Side-chain replacements in a minibinder against an ACT domain

How does a small protein grip a surface that is both greasy and polar? This site, on a bacterial ACT domain-containing protein, presented alanines, methionines and branched hydrocarbon side chains beside backbone groups in need of hydrogen-bond partners. The structures here were modelled rather than measured, so every effect on binding should be read as a prediction.

The target: MRDLAIHVTHRPGEIARVATALGRKDVNIKSIAGMGMNTQGIIRIIPDDIEAARSALQDANIRFEESELATALLENKAGELAEVASKLMNVNVNIHAIYVIGLDGELVEVAMAVDDIKKAKKALE

The starting binder, 75 residues long: GVRIEIEEDVTVNGQRIIKLRVIDDEDDDEIATATLLVDEDGKFTLSLYFEDQRDRERAIEGLPDLLDQVEELLS

Backbone model:
């Protein structure tokens, strides 16, 4: 699973600008995270069509990077996510964003944007 | 605990996106951004974004309180 980290320079209205650009190529946002500070920031998205999303952002001259996400399937219980975060902290992996991408009564699926995907995957095995 | 403040609530291409500041009640520090993607039935996906990794633990520990407040907000 992959996300797009989109560089933005203005607030407010940056979410609307990005969503509008994606909509021109019929791309839906499955999940969205992040926000810029006053003059710079990052909006992260998981699109339904990654190739169309790249095209839409390129056509709009919007700077972005693409990354692989670390995923985990957790019991829907208090402390489960904190335990995952602790595992990553113990190997010095930073978490930039956490997406809750599925919720099915007993189980929660999360995707995490991290600075070291190989370490993250190894720590979560 | 934590509290939320609505920063932005927009609908674009039929998708409603609500951006929330997540604030630690103890020191009024903004420790994360929460973003909701809300469907027509009122169901949502939630995401957290951290600019400062030192805030990560506080934000995650506050997640149950955050979720309660989000459900109240959307009710």
């Amino acid at each position: 699973m992959r996300d797009l980290a989109i560089h933005v320079t203005h607030r407010p209205g940056e979410i609307a600008r990005v969503a509008t650009a994606l909509g021109r190529k019929d791309v839906n946002i499955k999940s969205i995270a992040g926000m810029g500070m006053n003059t710079q920031g990052i909006i992260r998205i998981i699109p339904d069509d990654i190739e169309a999303a790249r095209s839409a952002l390129q056509d709009a001259n919007i700077r972005f990077e693409e990354s692989e996400l670390a995923t985990a399937l957790l019991e829907n219980k208090a402390g489960e996510l904190a335990e995952v975060a602790s595992k990553l902290m113990n190997v010095n992996v930073n978490i930039h964003a956490i997406y809750v991408i599925g919720l099915d009564g007993e189980l929660v699926e999360v995707a995490m944007a991290v600075d070291d995907i190989k370490k993250a995957k190894k720590a979560l095995e | 605990g934590v509290r939320i403040e609505i920063e932005e609530d927009v609908t674009v291409n039929g998708q409603r996106i609500i951006k929330l500041r997540v604030i630690d009640d103890e020191d009024d520090d903004e420790i994360a951004t929460a973003t909701l993607l809300v469907d027509e039935d009122g169901k949502f996906t939630l995401s957290l974004y951290f600019e400062d990794q030192r805030d990560r633990e506080r934000a995650i520990e506050g997640l149950p309180d955050l979720l309660d407040q989000v459900e109240e907000l959307l009710s």

The binder's fourth strand paired with the target strand carrying Ile98 and Val100, while its helix lay against the target's Leu81 and Met89. Each mutant was made from the incumbent, the best design up to that point.

1. V12F and L48W changed a valine touching the target's Ala16, Ala19 and Thr20, and a leucine paired through its backbone with target Ile98. Predicted binding was weaker, and the starting design stayed. No reliable placement emerged to explain why.

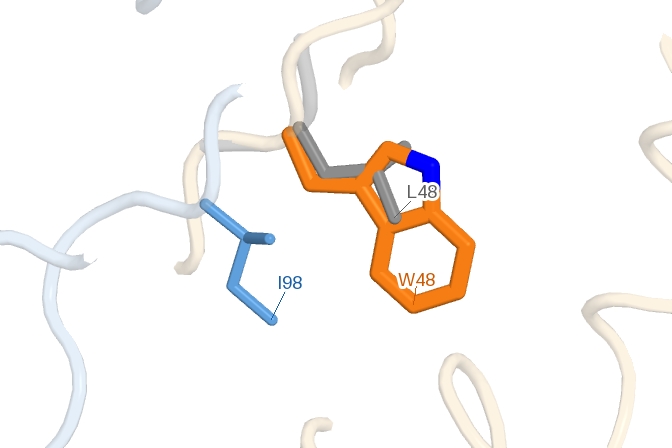
L48W near target Ile98, with the old side chain gray, the new one orange and target residues blue. Each close-up shows one of several predicted models, with close polar atoms joined by dashes; a bond that most other predictions lack is treated as absent in the text.

2. E57F replaced a helix glutamate lying against target Met89. The predicted gain was large, and this mutant became the incumbent. The ring covered target Ala85 and Ser86 as well as Met89, probably suiting that mostly nonpolar patch better than a carboxylate had.

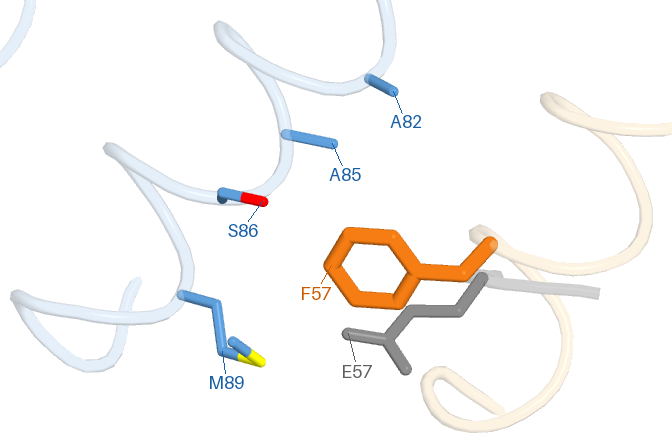
E57F with target Ala85, Ser86 and Met89.

3. Q15S and R56F changed residues hydrogen-bonded to the target backbone at Ile29 and Val93, respectively. Predicted affinity was far lower, so both were discarded. Phenylalanine reached target Ala85, Ile95 and Ile98, but serine found no lasting partner. The added packing apparently could not repay the lost hydrogen bonds.

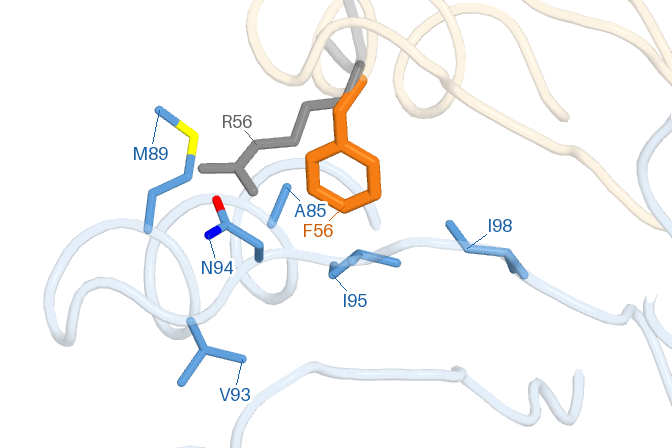
R56F with target Ala85, Val93, Ile95 and Ile98.

4. V12Y enlarged the valine on target Ala16, Ala19 and Thr20. The modelled interaction got weaker, and valine stayed. Tyrosine touched the alanines but lost Thr20, suggesting that a compact side chain fitted this helix face better.

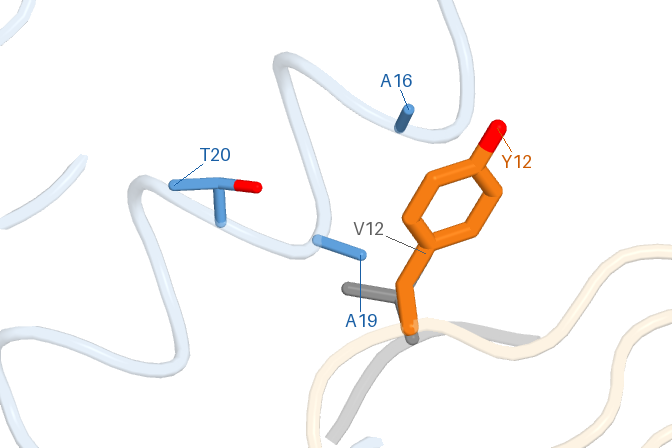
V12Y with target Ala16, Ala19 and Thr20.

5. F44W and Y49M altered the fourth strand, where phenylalanine had no persistent contact and tyrosine touched target Gly34, Met35, Ile42 and Arg44. Predicted binding was much stronger, and both were carried forward. Methionine kept those partners and added target Ala33 and Ala97, while tryptophan remained unengaged. A flexible chain may have followed the sheet more closely, although neither replacement was tested alone.

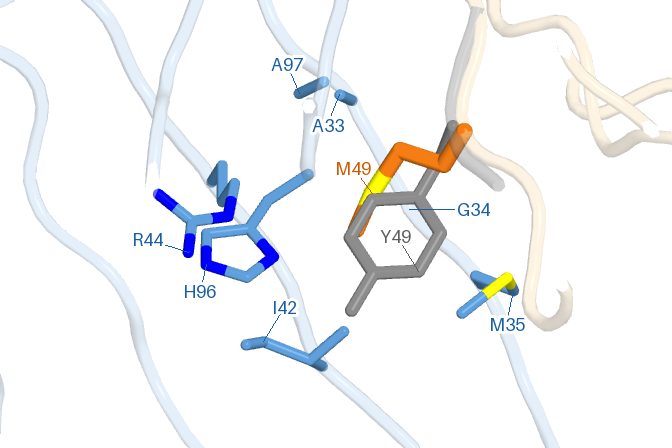
Y49M with target Ala33, Met35, Ile42 and Ala97.

6. Q15V and S47L replaced a glutamine hydrogen-bonded to target Asn28 and Ile29, and a serine bonded to the backbone of target Ile32. The pair was expected to hurt and was dropped. The binder shifted, with valine on target Ile29 and Lys30, and leucine on Met35, Gly36, Arg44 and Tyr99. Losing polar anchors may have outweighed this packing.

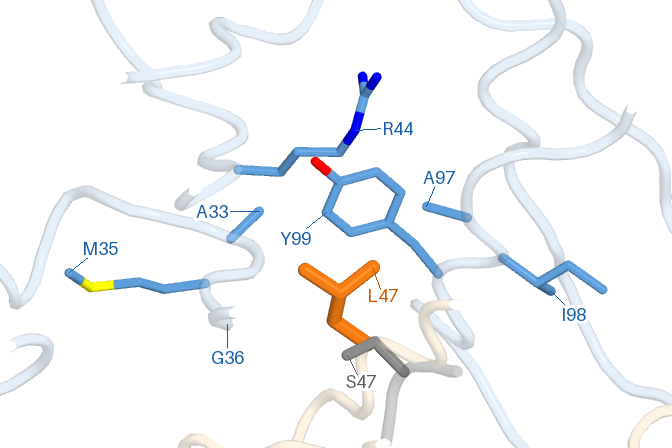
S47L with target Met35, Gly36, Arg44 and Tyr99.

7. L20F and L67I changed two leucines that lacked regular contact with the target. Predicted affinity was higher, and both joined the incumbent. Isoleucine met target Val100, while phenylalanine stayed off the interface. Elsewhere, binder Trp44 reached target Leu103, and binder Thr45 hydrogen-bonded to target Lys30 and Ser31, so the benefit may have been partly indirect.

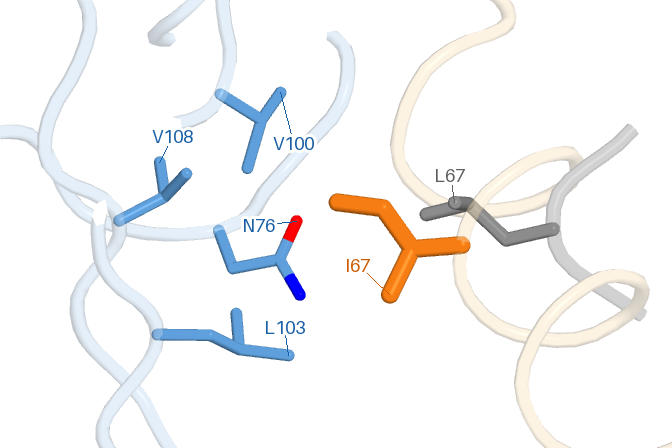
L67I with target Val100 and Leu103.

8. K19T and E61A shortened a lysine grazing target His10, Ile15, Gly34 and Gly36, and a glutamate resting on target Ala78. Predicted binding was essentially unchanged, and the incumbent stayed. Threonine only brushed Ile15, and alanine the target's Ala78 and Ala82. Opposing effects could have been hidden within the pair.

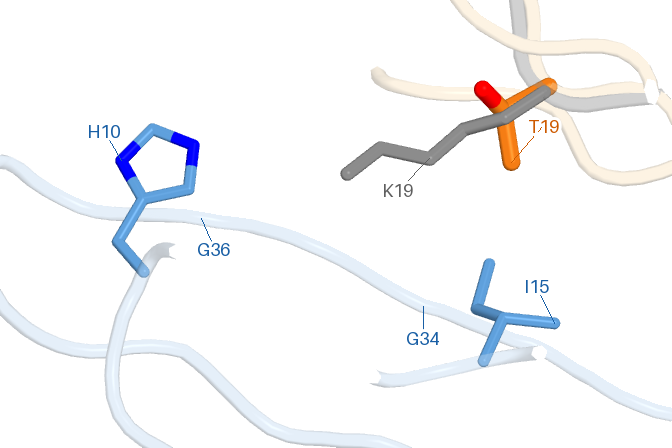
K19T with target His10, Ile15, Gly34 and Gly36.

9. E61L and L63N replaced that glutamate on Ala78 and a leucine against target Leu81 and Val100. A large predicted loss ruled them out. The new leucine touched target Leu81 and Ala82, but asparagine disengaged and the binder moved, losing its Thr45 hydrogen bonds. An amide probably suited the hydrocarbon patch poorly, though either replacement could have contributed.

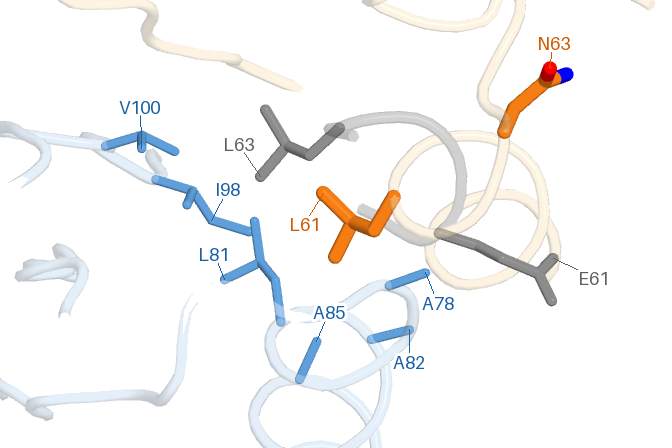
E61L and L63N with target Ala78, Leu81, Ala82 and Val100.

10. E51M and F57H changed a loop glutamate on target Met35 and Met37, and the ring covering target Ala85, Ser86 and Met89. The modelled interaction got far weaker, and neither was kept. The mutant could not be placed with confidence, so blaming histidine's polarity would be a guess.

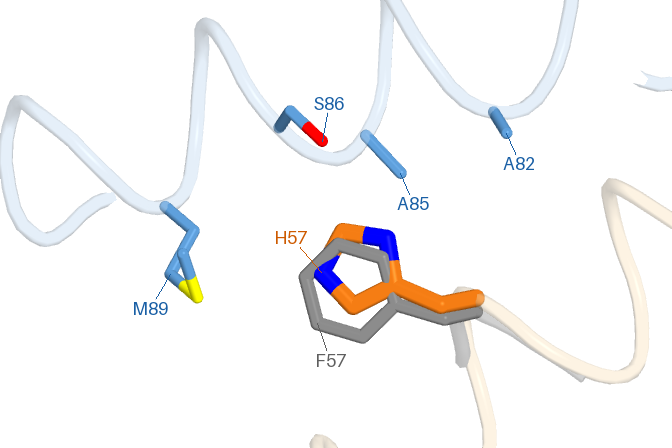
F57H, laid onto the earlier design's pose, with target Ala85, Ser86 and Met89.

11. R56Q replaced the arginine that touched target Met89 and bonded to the backbone of Val93. Predicted affinity was much lower, and arginine stayed. Glutamine instead packed against target Ile95 and bonded to its backbone, while binder Gln53 lost its own bond there. Arginine's reach or positive charge seemed to matter.

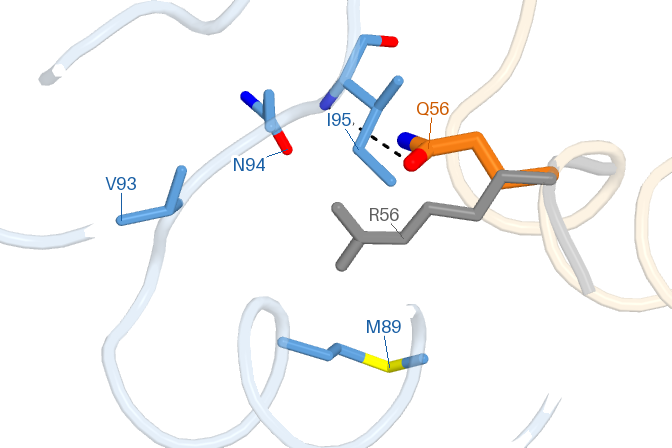
R56Q with target Met89, Val93 and Ile95.

12. S47G and E61A trimmed the serine contacting target Ile32, Ala33 and Tyr99, and the glutamate on target Ala78. Predicted affinity held about level, leaving the incumbent in place. Both new residues merely skimmed the target. Serine's hydrogen bond appeared dispensable here, so leucine's bulk may have been the greater problem at this position earlier.

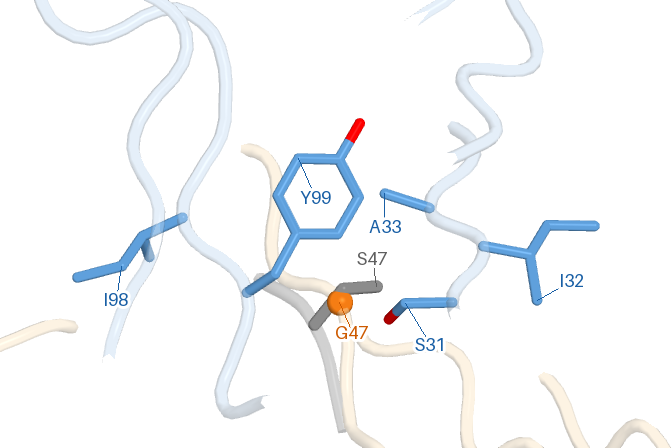
S47G with target Ile32, Ala33 and Tyr99.

13. V10E, at a strand valine with no consistent target partner, accompanied R56Q, at the arginine on target Met89 and Val93. Together they were expected to hurt badly and were rejected. No dependable model of the complex resulted, but R56Q had already caused a large predicted loss alone.

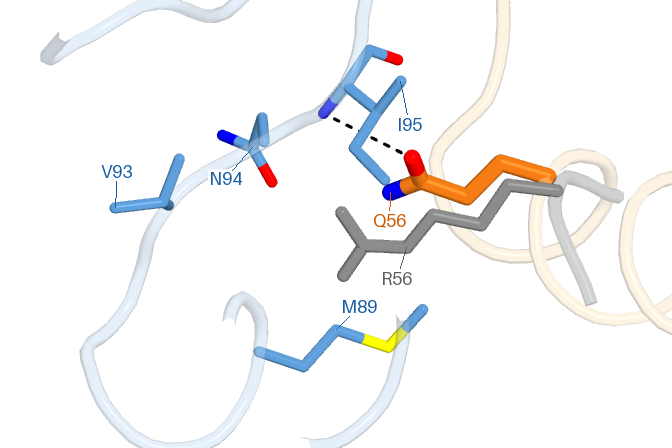
R56Q with target Met89, Val93, Asn94 and Ile95.

14. F50Y and E61L changed a loop phenylalanine on target Ile95 and the glutamate on target Ala78. The incumbent survived, since predicted binding was far weaker. Tyrosine added a hydrogen bond to the Ile95 backbone and leucine met target Ala82, but binder Ile67 left target Val100. Disturbed helix packing may have cost more than the bond returned.

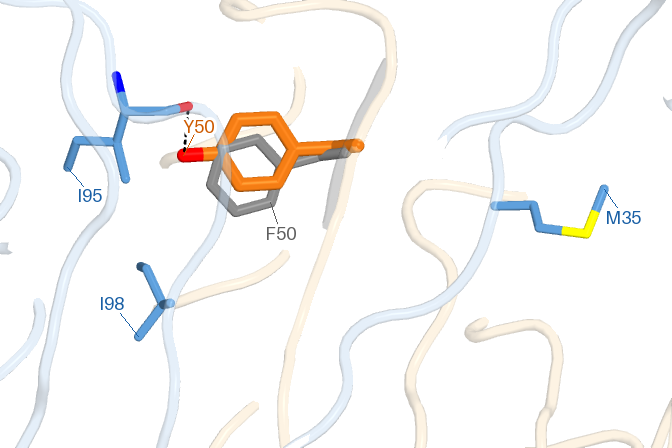
F50Y with target Met35, Ile95 and Ile98.

15. E61A alone shortened the glutamate lying on target Ala78. The result was a predicted loss, and glutamate remained. Alanine scarcely reached target Ala78 and Ala82, suggesting it was too short. The contacts did not explain why it had been tolerated alongside K19T or S47G.

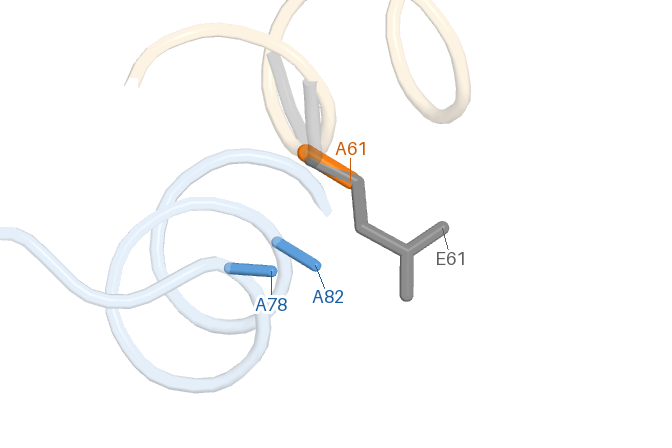
E61A with target Ala78 and Ala82.

16. V12N and I60F replaced the valine on target Ala16, Ala19 and Thr20, and a helix isoleucine on target Leu81 and Ile98. The modelled interaction got much weaker, so both were abandoned. Asparagine traded packing for a hydrogen bond to Thr20. The ring added target Val84, Ala85 and Ile95, while binder Ile67 lost target Val100. Either the amide's polarity or the ring's bulk could have been responsible.

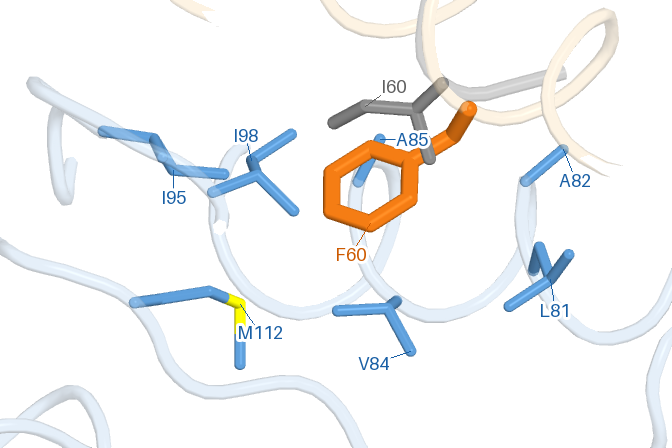
I60F with target Leu81, Val84, Ala85, Ile95 and Ile98.

17. M49T replaced the methionine spanning target Ala33, Gly34, Met35, Ile42, Arg44 and Ala97. The predicted loss was large, and methionine stayed. Threonine bonded to the Gly34 backbone but packed only against Met35 and Ala97. Its short, polar side chain probably left too much of this surface uncovered.

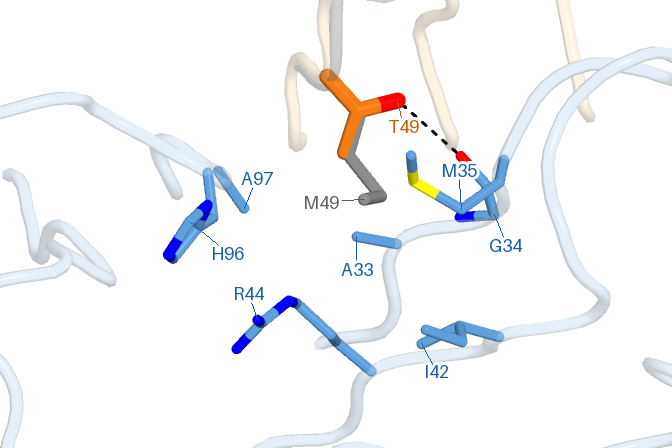
M49T with target Gly34, Met35, Ile42 and Ala97.

18. R56K and L63I changed the arginine on target Met89 and Val93, and the leucine on target Leu81 and Val100. Predicted binding was about the same, and the incumbent was retained. Lysine lay on target Ile95, and isoleucine on target Leu81 and Ile98. Preserving a long cation and a branched hydrocarbon apparently sufficed, even without the Val93 bond.

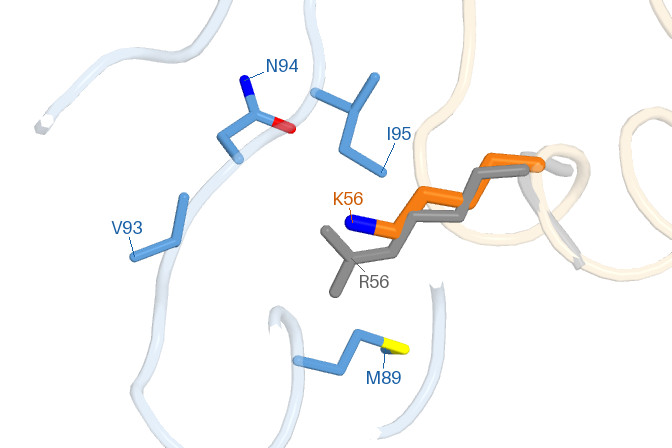
R56K with target Met89, Val93 and Ile95.

The best design overall was mutant 7, carrying L20F, F44W, Y49M, E57F and L67I. Its interface was modelled with confidence, and its predicted binding was far stronger than the starting design's.

Its sequence: GVRIEIEEDVTVNGQRIIKFRVIDDEDDDEIATATLLVDEDGKWTLSLMFEDQRDRFRAIEGLPDLIDQVEELLS

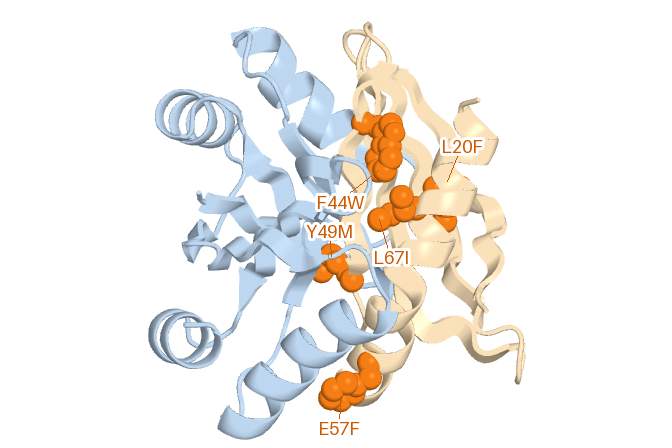
The final complex, with the target pale blue, the binder pale orange and side chains differing from the start as orange spheres.

So what did this target want? The predictions favored a strand pairing binder Leu46 and Leu48 with target Val100 and Ile98, supported by hydrogen bonds from binder Thr45, a small residue at 47 and a long, flexible, nonpolar one at 49. On the binder's helix they favored phenylalanine at 57, the clearest single gain, with branched hydrocarbons at 60, 63 and 67, a long cation at 56 and glutamate at 61. Elsewhere on the binder, compact Val12 and hydrogen-bonding Gln15 seemed worth keeping.

The predictions argued against a ring at 12, a short polar residue at 49 and an uncharged one at 56. Less certainly, because the replacements came in pairs, they disfavored extra bulk at 47 or 60 and polarity at 63. A new contact offered no assurance of a predicted gain when it displaced existing ones.